Scientist: The binder covers a surface of greasy helix faces and loops, dotted with arginines, on an aminotransferase class I/II-fold pyridoxal phosphate-dependent enzyme from Alphaproteobacteria.

The target sequence is: PLIRAFEKIRNHFGMNRTAQVAALAALEDQQYLAQVVDQVRASRATIAGVAKDHGLTALPSATNFVTVDMGGTGDLARAMVAALARRGVFVRMPFVAPQDRCIRVSCGTDADMAVLAEHFGAALEDARGTAQG

The starting minibinder is: SSEIEQEQRRQLRRVQRARGIIRRAAKTPEQRAVRRRIERYMNLVAEALDDGDSPDEIEDLLDELDSAIVLLAWLVVDS

Here is the predicted structure of the unmutated complex.
């Protein structure tokens, strides 16, 4: 229980920074750097596509995460964070308005993106049910 | 809590240890401007941690730092 509680706290505030770590390691290796950059671009496209497929809007963007407007209140965004977390997908809400109605989805590996794509719809359905509740 | 602060300080230290790599990678004027942005956000994160700002506010600053690092990588690949 303590290890699980620590992991939950770390995941929320120590969010997956895979793209940053990889970019730092790769800055001295041009071929590897190009691979990292390509993965970030593909990851961004996947996140935006998943949001679009569910009628949501990805905001004009940051390089290593995609901000998705949940189309509702901060209650909906909080419910979505919780619903995704139950499914092993960890995202963050921005601290300040007006983006506190949004979630930030970090770029990640193909495996991370596959898990996101698999669970996004069910999490959204749960979040909308909780927020209407 | 001190565990969240420790993790945020660890992430800042990772970037600080890479300062030499970042400086060497930034060769064009545009790349150097992004490097200066990286250094600016490193300072803002450090100040926010020392000032005891909220963990969520510090995470927003870390997001900006991370984005600048990835932007530098994009510019280097595209140059």
């Amino acid at each position: 229980p303590l290890i699980r509680a620590f992991e939950k706290i770390r995941n929320h505030f120590g969010m997956n920074r895979t793209a940053q770590v990889a970019a730092l390691a790769a800055l001295e290796d041009q071929q590897y750097l190009a691979q990292v950059v390509d993965q970030v671009r593909a990851s961004r496209a996947t996140i935006a596509g998943v949001a679009k497929d569910h009628g949501l809007t990805a905001l004009p963007s940051a390089t290593n995460f995609v901000t998705v407007d949940m189309g509702g209140t901060g209650d909906l965004a909080r419910a979505m964070v919780a619903a995704l977390a139950r499914r092993g997908v960890f995202v963050r809400m921005p601290f300040v308005a007006p983006q506190d109605r949004c979630i930030r989805v970090s770029c990640g590996t193909d495996a991370d993106m596959a898990v996101l794509a698999e669970h996004f719809g069910a999490a959204l359905e749960d979040a909308r049910g909780t927020a209407q509740g | 809590s001190s565990e969240i602060e420790q993790e945020q300080r660890r992430q800042l230290r990772r970037v600080q240890r890479a300062r030499g790599i970042i400086r060497r990678a930034a060769k064009t004027p545009e790349q150097r401007a992004v490097r200066r942005r990286i250094e600016r956000y490193m300072n803002l994160v450090a100040e926010a941690l020392d000032d005891g700002d909220s963990p969520d506010e510090i995470e927003d600053l870390l997001d900006e730092l991370d984005s600048a690092i990835v932007l530098l990588a994009w510019l280097v690949v595209d140059s």

Colleague: The binder meets that surface with its first and third helices. Every structure and outcome here is a computed prediction, with no laboratory measurement behind it.

Scientist: What does A25M+V70A do? Binder A25 rests on the target's L27, and binder V70 on its A19, T63 and N64.

Colleague: It ranks worse than the start, with no reliable placement. Alanine may leave a gap, or methionine may crowd its neighbor; the pair doesn't separate these.

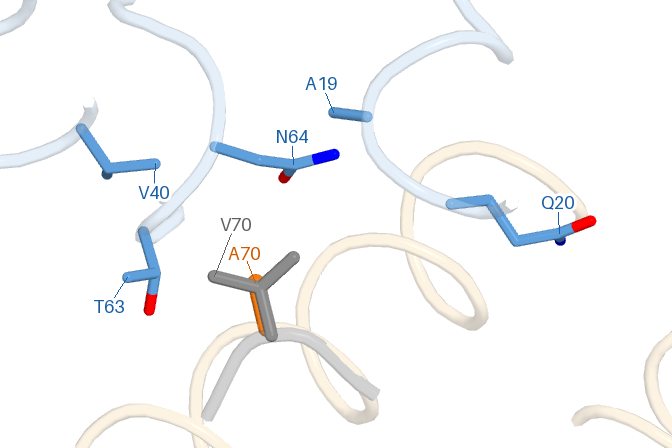
V70A near target A19, T63 and N64, with the old side chain gray, the new one orange and target residues blue. These views use one predicted model apiece and draw its polar contacts as dashes; a bond that most other predictions lack is treated as absent in the text.

Scientist: And L62Q? That binder leucine only grazes the target's R17.

Colleague: The predicted effect is negative, and the binding arrangement is uncertain. So faint an original contact doesn't explain why.

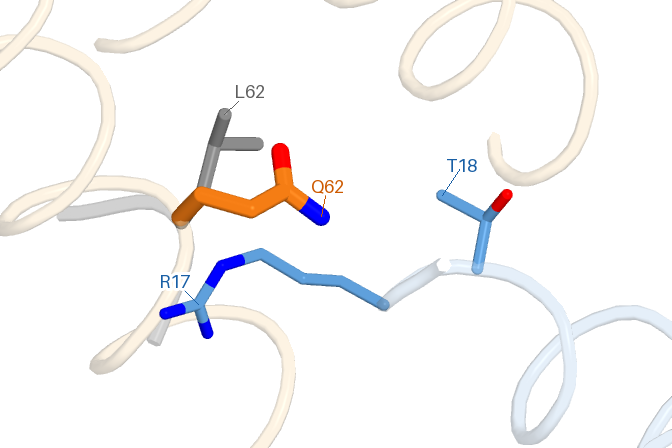
L62Q beside target R17 and T18.

Scientist: What about L62F, at the same spot?

Colleague: It ranks about level. The ring lies against the target's R17, but binder D63 loses its salt bridge to that arginine, so gain and loss may cancel.

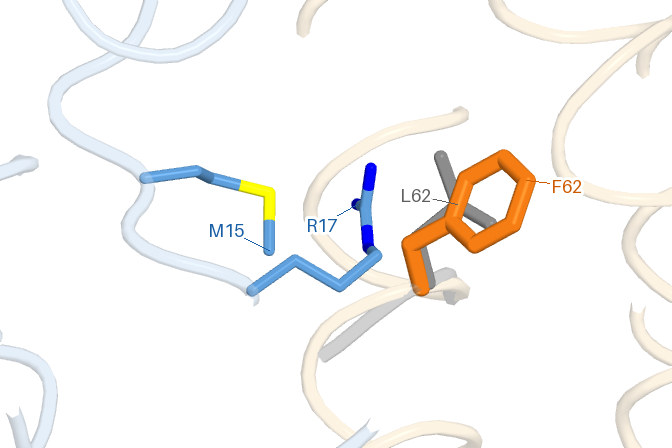
L62F with target M15 and R17.

Scientist: Take R14H+R24M. In the first helix, R14 leans on target V21 and L24, while R24 forms a salt bridge with target E28.

Colleague: That ranks far worse, and no trustworthy pose emerges. Histidine lacks arginine's reach and methionine lacks its charge; either could matter.

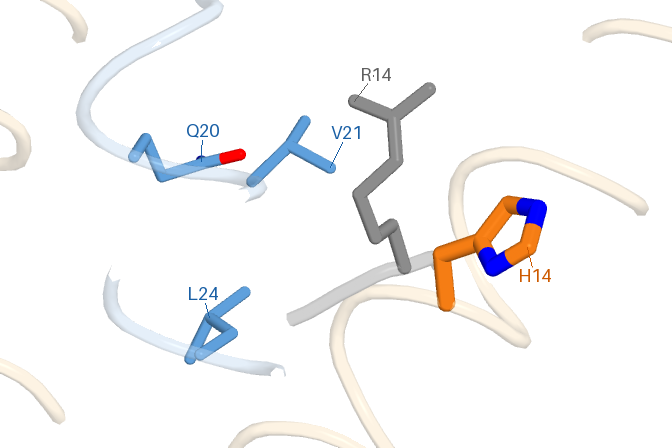
R14H, overlaid on the earlier pose, near target Q20, V21 and L24.

Scientist: How does I4F+S67T fare? Binder I4 touches target I9 and F13, and binder S67 hydrogen-bonds to target T63 and N64.

Colleague: Worse, with the placement unresolved. The ring may be too bulky, or threonine's branch may sit awkwardly in the helix.

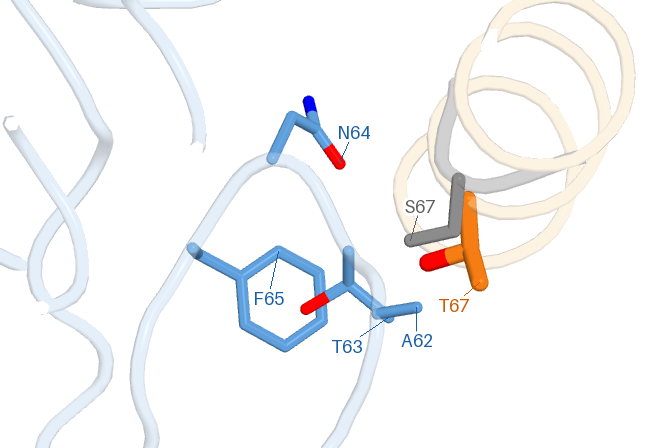
S67T beside target A62, T63, N64 and F65.

Scientist: And I4E+L62N, changing the binder's contact with target I9 and F13 and its light touch on R17?

Colleague: The effect is predicted to be negative, without a dependable pose. A charge against greasy residues is a plausible cost, though asparagine may contribute.

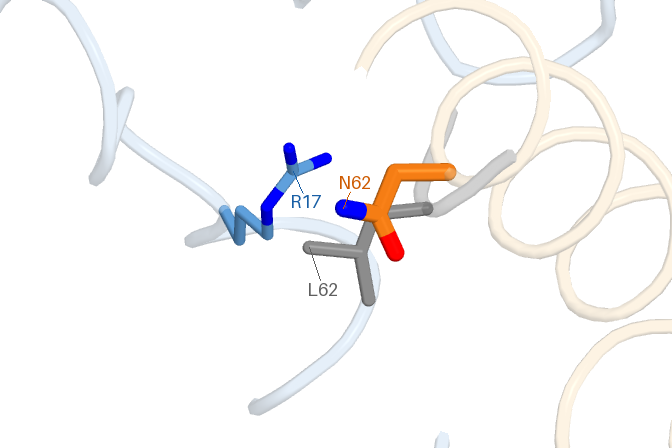
L62N, overlaid on the earlier pose, near target R17.

Scientist: Consider E64I+D78E. Binder E64 hardly reaches target R104, and binder D78 forms a salt bridge with target R41.

Colleague: This candidate ranks worse, and its docking is unclear. Removing one acid or lengthening the other could upset the pairing with those arginines.

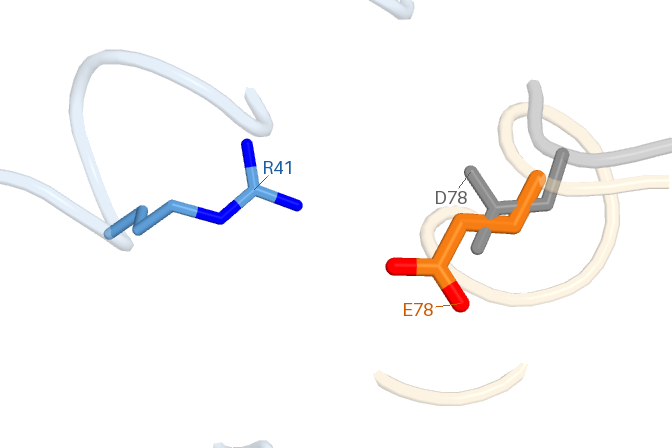
D78E beside target R41.

Scientist: What about D60M? This third-helix aspartate pairs with target R92, lies against target F95 and hydrogen-bonds to its backbone.

Colleague: The predicted effect is strongly negative, and no convincing pose remains. Methionine supplies neither the charge nor a comparable hydrogen bond, so those polar links probably anchor the helix.

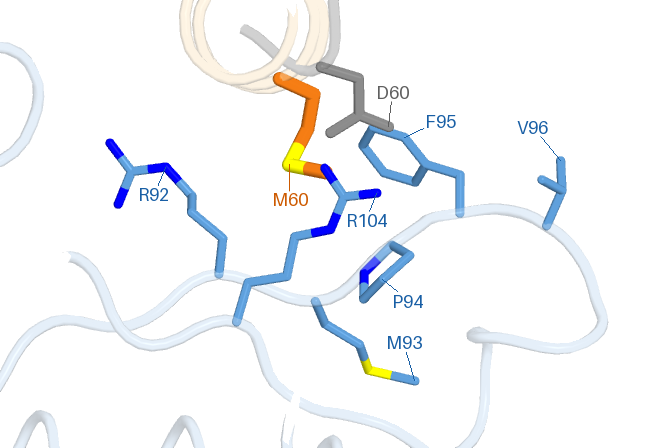
D60M among target R92, F95, V96 and R104.

Scientist: And R14F+S67Y? The old binder residues meet target V21 and L24, and T63 and N64, respectively.

Colleague: It ranks far worse, with no settled position on the target. Either ring might be too bulky for its site.

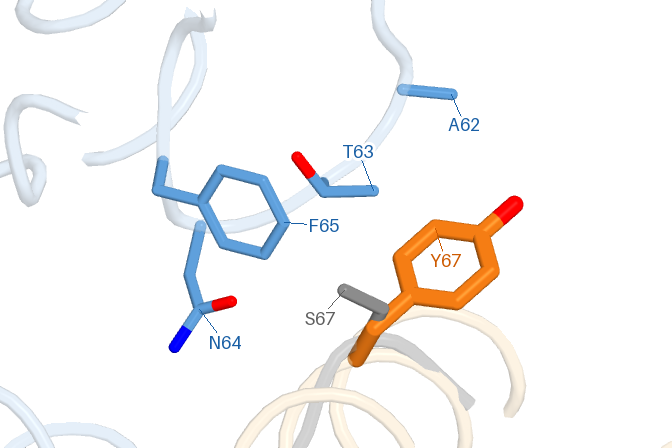
S67Y beside target A62, T63, N64 and F65.

Scientist: Take S67D+W74I. Binder S67 has those bonds to target T63 and N64, and binder W74 spreads over target V37, R41, R44 and T63.

Colleague: This ranks better and becomes the current lead. D67 hydrogen-bonds to the target's T63 and N64 backbone and the T63 side chain, and touches A62. I74 keeps target V37 and T63, and binder D66 now reaches target N64. A short carboxylate likely suits that loop's hydrogen-bond donors, but the smaller I74 may share the credit.

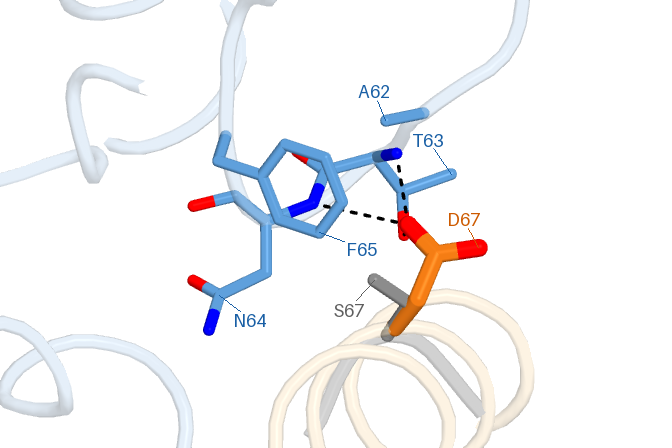
S67D against target A62, T63, N64 and F65.

Scientist: What does E3F+V77M do to that lead? Binder E3 has no lasting target contact, and binder V77 sits on target L33, A34 and V37.

Colleague: It ranks worse. M77 keeps the same partners, F3 reaches target F6, R10 and M15, and other first-helix residues also engage M15. Binder A73, however, loses target L33. Methionine might hold that end away, but the contacts don't clearly explain the decline.

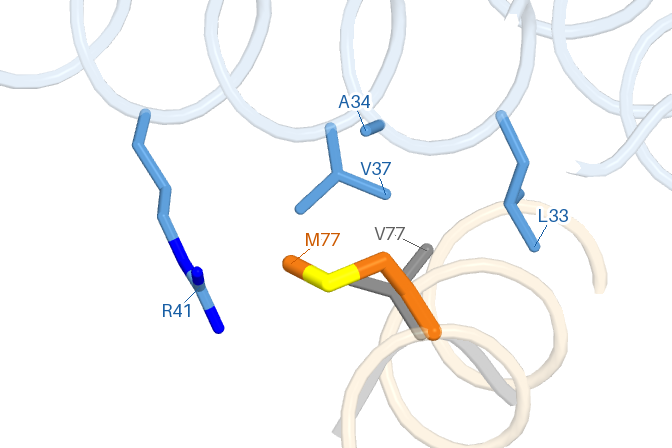
V77M near target L33, A34, V37 and R41.

Scientist: And D66T+V70K? Binder D66 pairs with target R17, hydrogen-bonds to Q20 and touches N64. Binder V70 nestles among target A19, V40, T63 and N64.

Colleague: A large negative effect is predicted, with no credible pose. Threonine cannot make the salt bridge, and lysine brings a long, charged chain into a partly greasy pocket. Both are plausible causes.

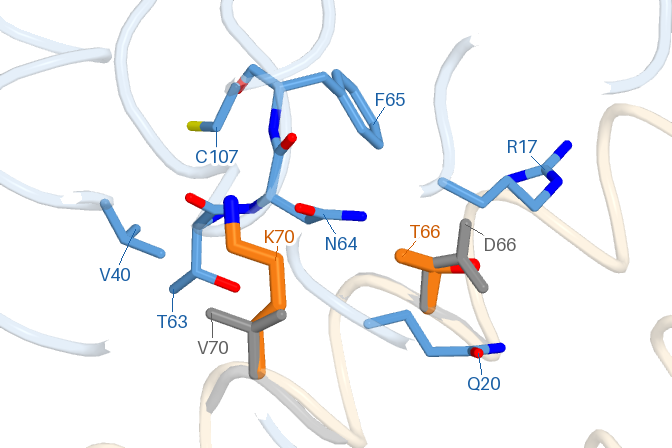
D66T+V70K, overlaid on the earlier pose, near target R17, Q20, V40, T63 and N64.

Scientist: How about S54F? That serine, in a binder loop, just brushes target F95.

Colleague: It ranks far worse, leaving the pose in doubt. The faint contact explains little. Serine just before a helix often caps it, so the ring might disturb the binder's own shape.

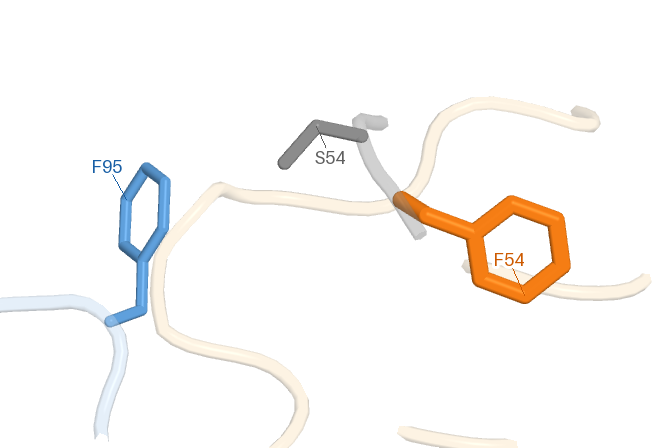
S54F, overlaid on the earlier pose, near target F95.

Scientist: Consider D56I+L62Q. Binder D56 lies against target F95, and binder L62 still only skims target R17.

Colleague: The predicted effect is positive, making this the current lead. I56 stays on F95, and Q62 hydrogen-bonds to R17. Isoleucine probably suits an aromatic face more than aspartate does. L62Q alone ranks worse on the starting design, so its effect may depend on context, or D56I may outweigh it.

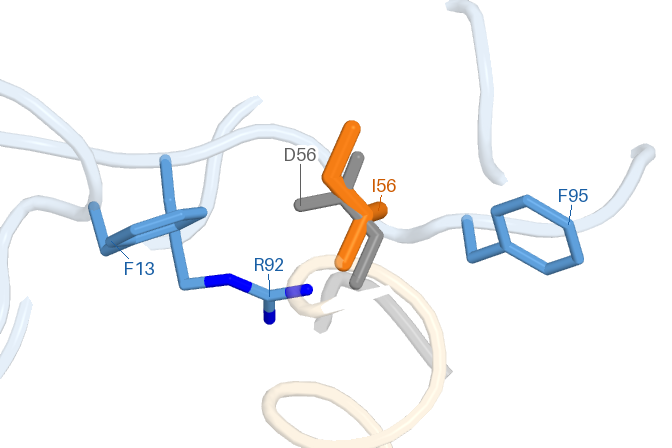
D56I near target F13, R92 and F95.

Scientist: And I21R? This first-helix isoleucine touches target L27 and E28.

Colleague: It ranks better and takes over as the current lead. R21 hydrogen-bonds to the target's L24 backbone and lies along E28. Its reach and its positive charge near an acid probably help, although no salt bridge appears.

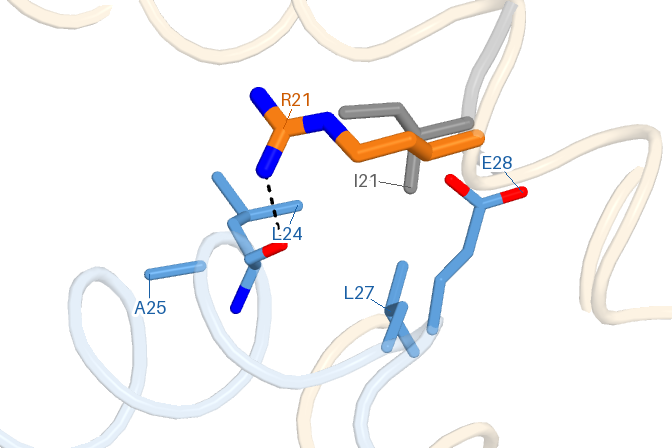
I21R beside target L24, A25, L27 and E28.

Scientist: What about E3Q+D63W? Binder E3 makes no consistent contact, while binder D63 touches target F65 and forms salt bridges with R92 and R104.

Colleague: That ranks far worse. Q3 still has no regular partner, and W63 presses on target F13, F65, R92 and S106. The binder shifts: its E64 pairs with target R104 and its L71 meets target A62, but its I4 and P55 leave target F13, and its E7 leaves target I9. Replacing the bridging acid with a bulky ring is the likelier cause, though it isn't isolated.

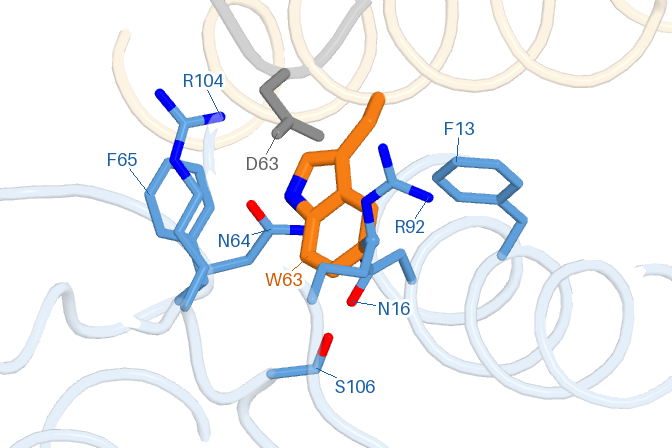
D63W among target F13, F65, R92, R104 and S106.

Scientist: Which design comes out best overall?

Colleague: The one carrying I21R+D56I+L62Q+S67D+W74I. It ranks far better than the start, and its interface is predicted with confidence.

Its sequence is: SSEIEQEQRRQLRRVQRARGRIRRAAKTPEQRAVRRRIERYMNLVAEALDDGDSPIEIEDLQDELDDAIVLLAILVVDS

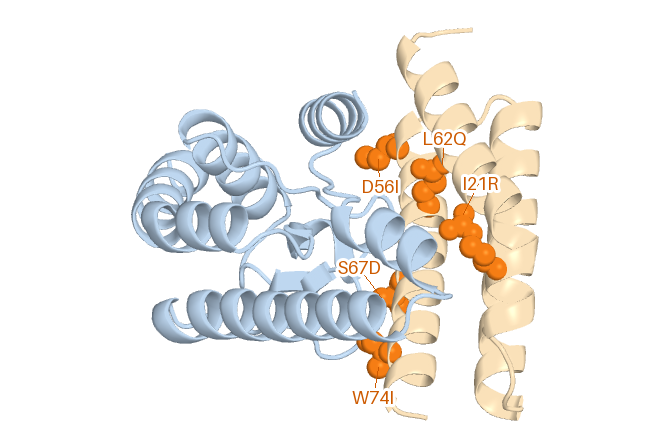
The final complex, with the target pale blue, the binder pale orange and the changed side chains as orange spheres.

Scientist: So what does this target want from a binder?

Colleague: The predictions favor acids along the third helix: binder D60 and D63 facing target R92 and R104, D66 facing R17, and D78 facing R41. Binder D67 fits the target's loop at T63 and N64, with evidence shared with I74. Compact greasy side chains go between and beyond these: binder I56 on target F95, V70 by target A19 and V40, and I74 and V77 on target V37. In the first helix, the favored design has R14 across target V21, and R21 and R24 near target E28.

They argue against replacing binder D60 with a greasy residue or putting a bulky ring at binder position 54. Less certainly, since the edits come in pairs, they disfavor losing the acids at binder 63 and 66, a ring at 14 or 67, and lysine at 70.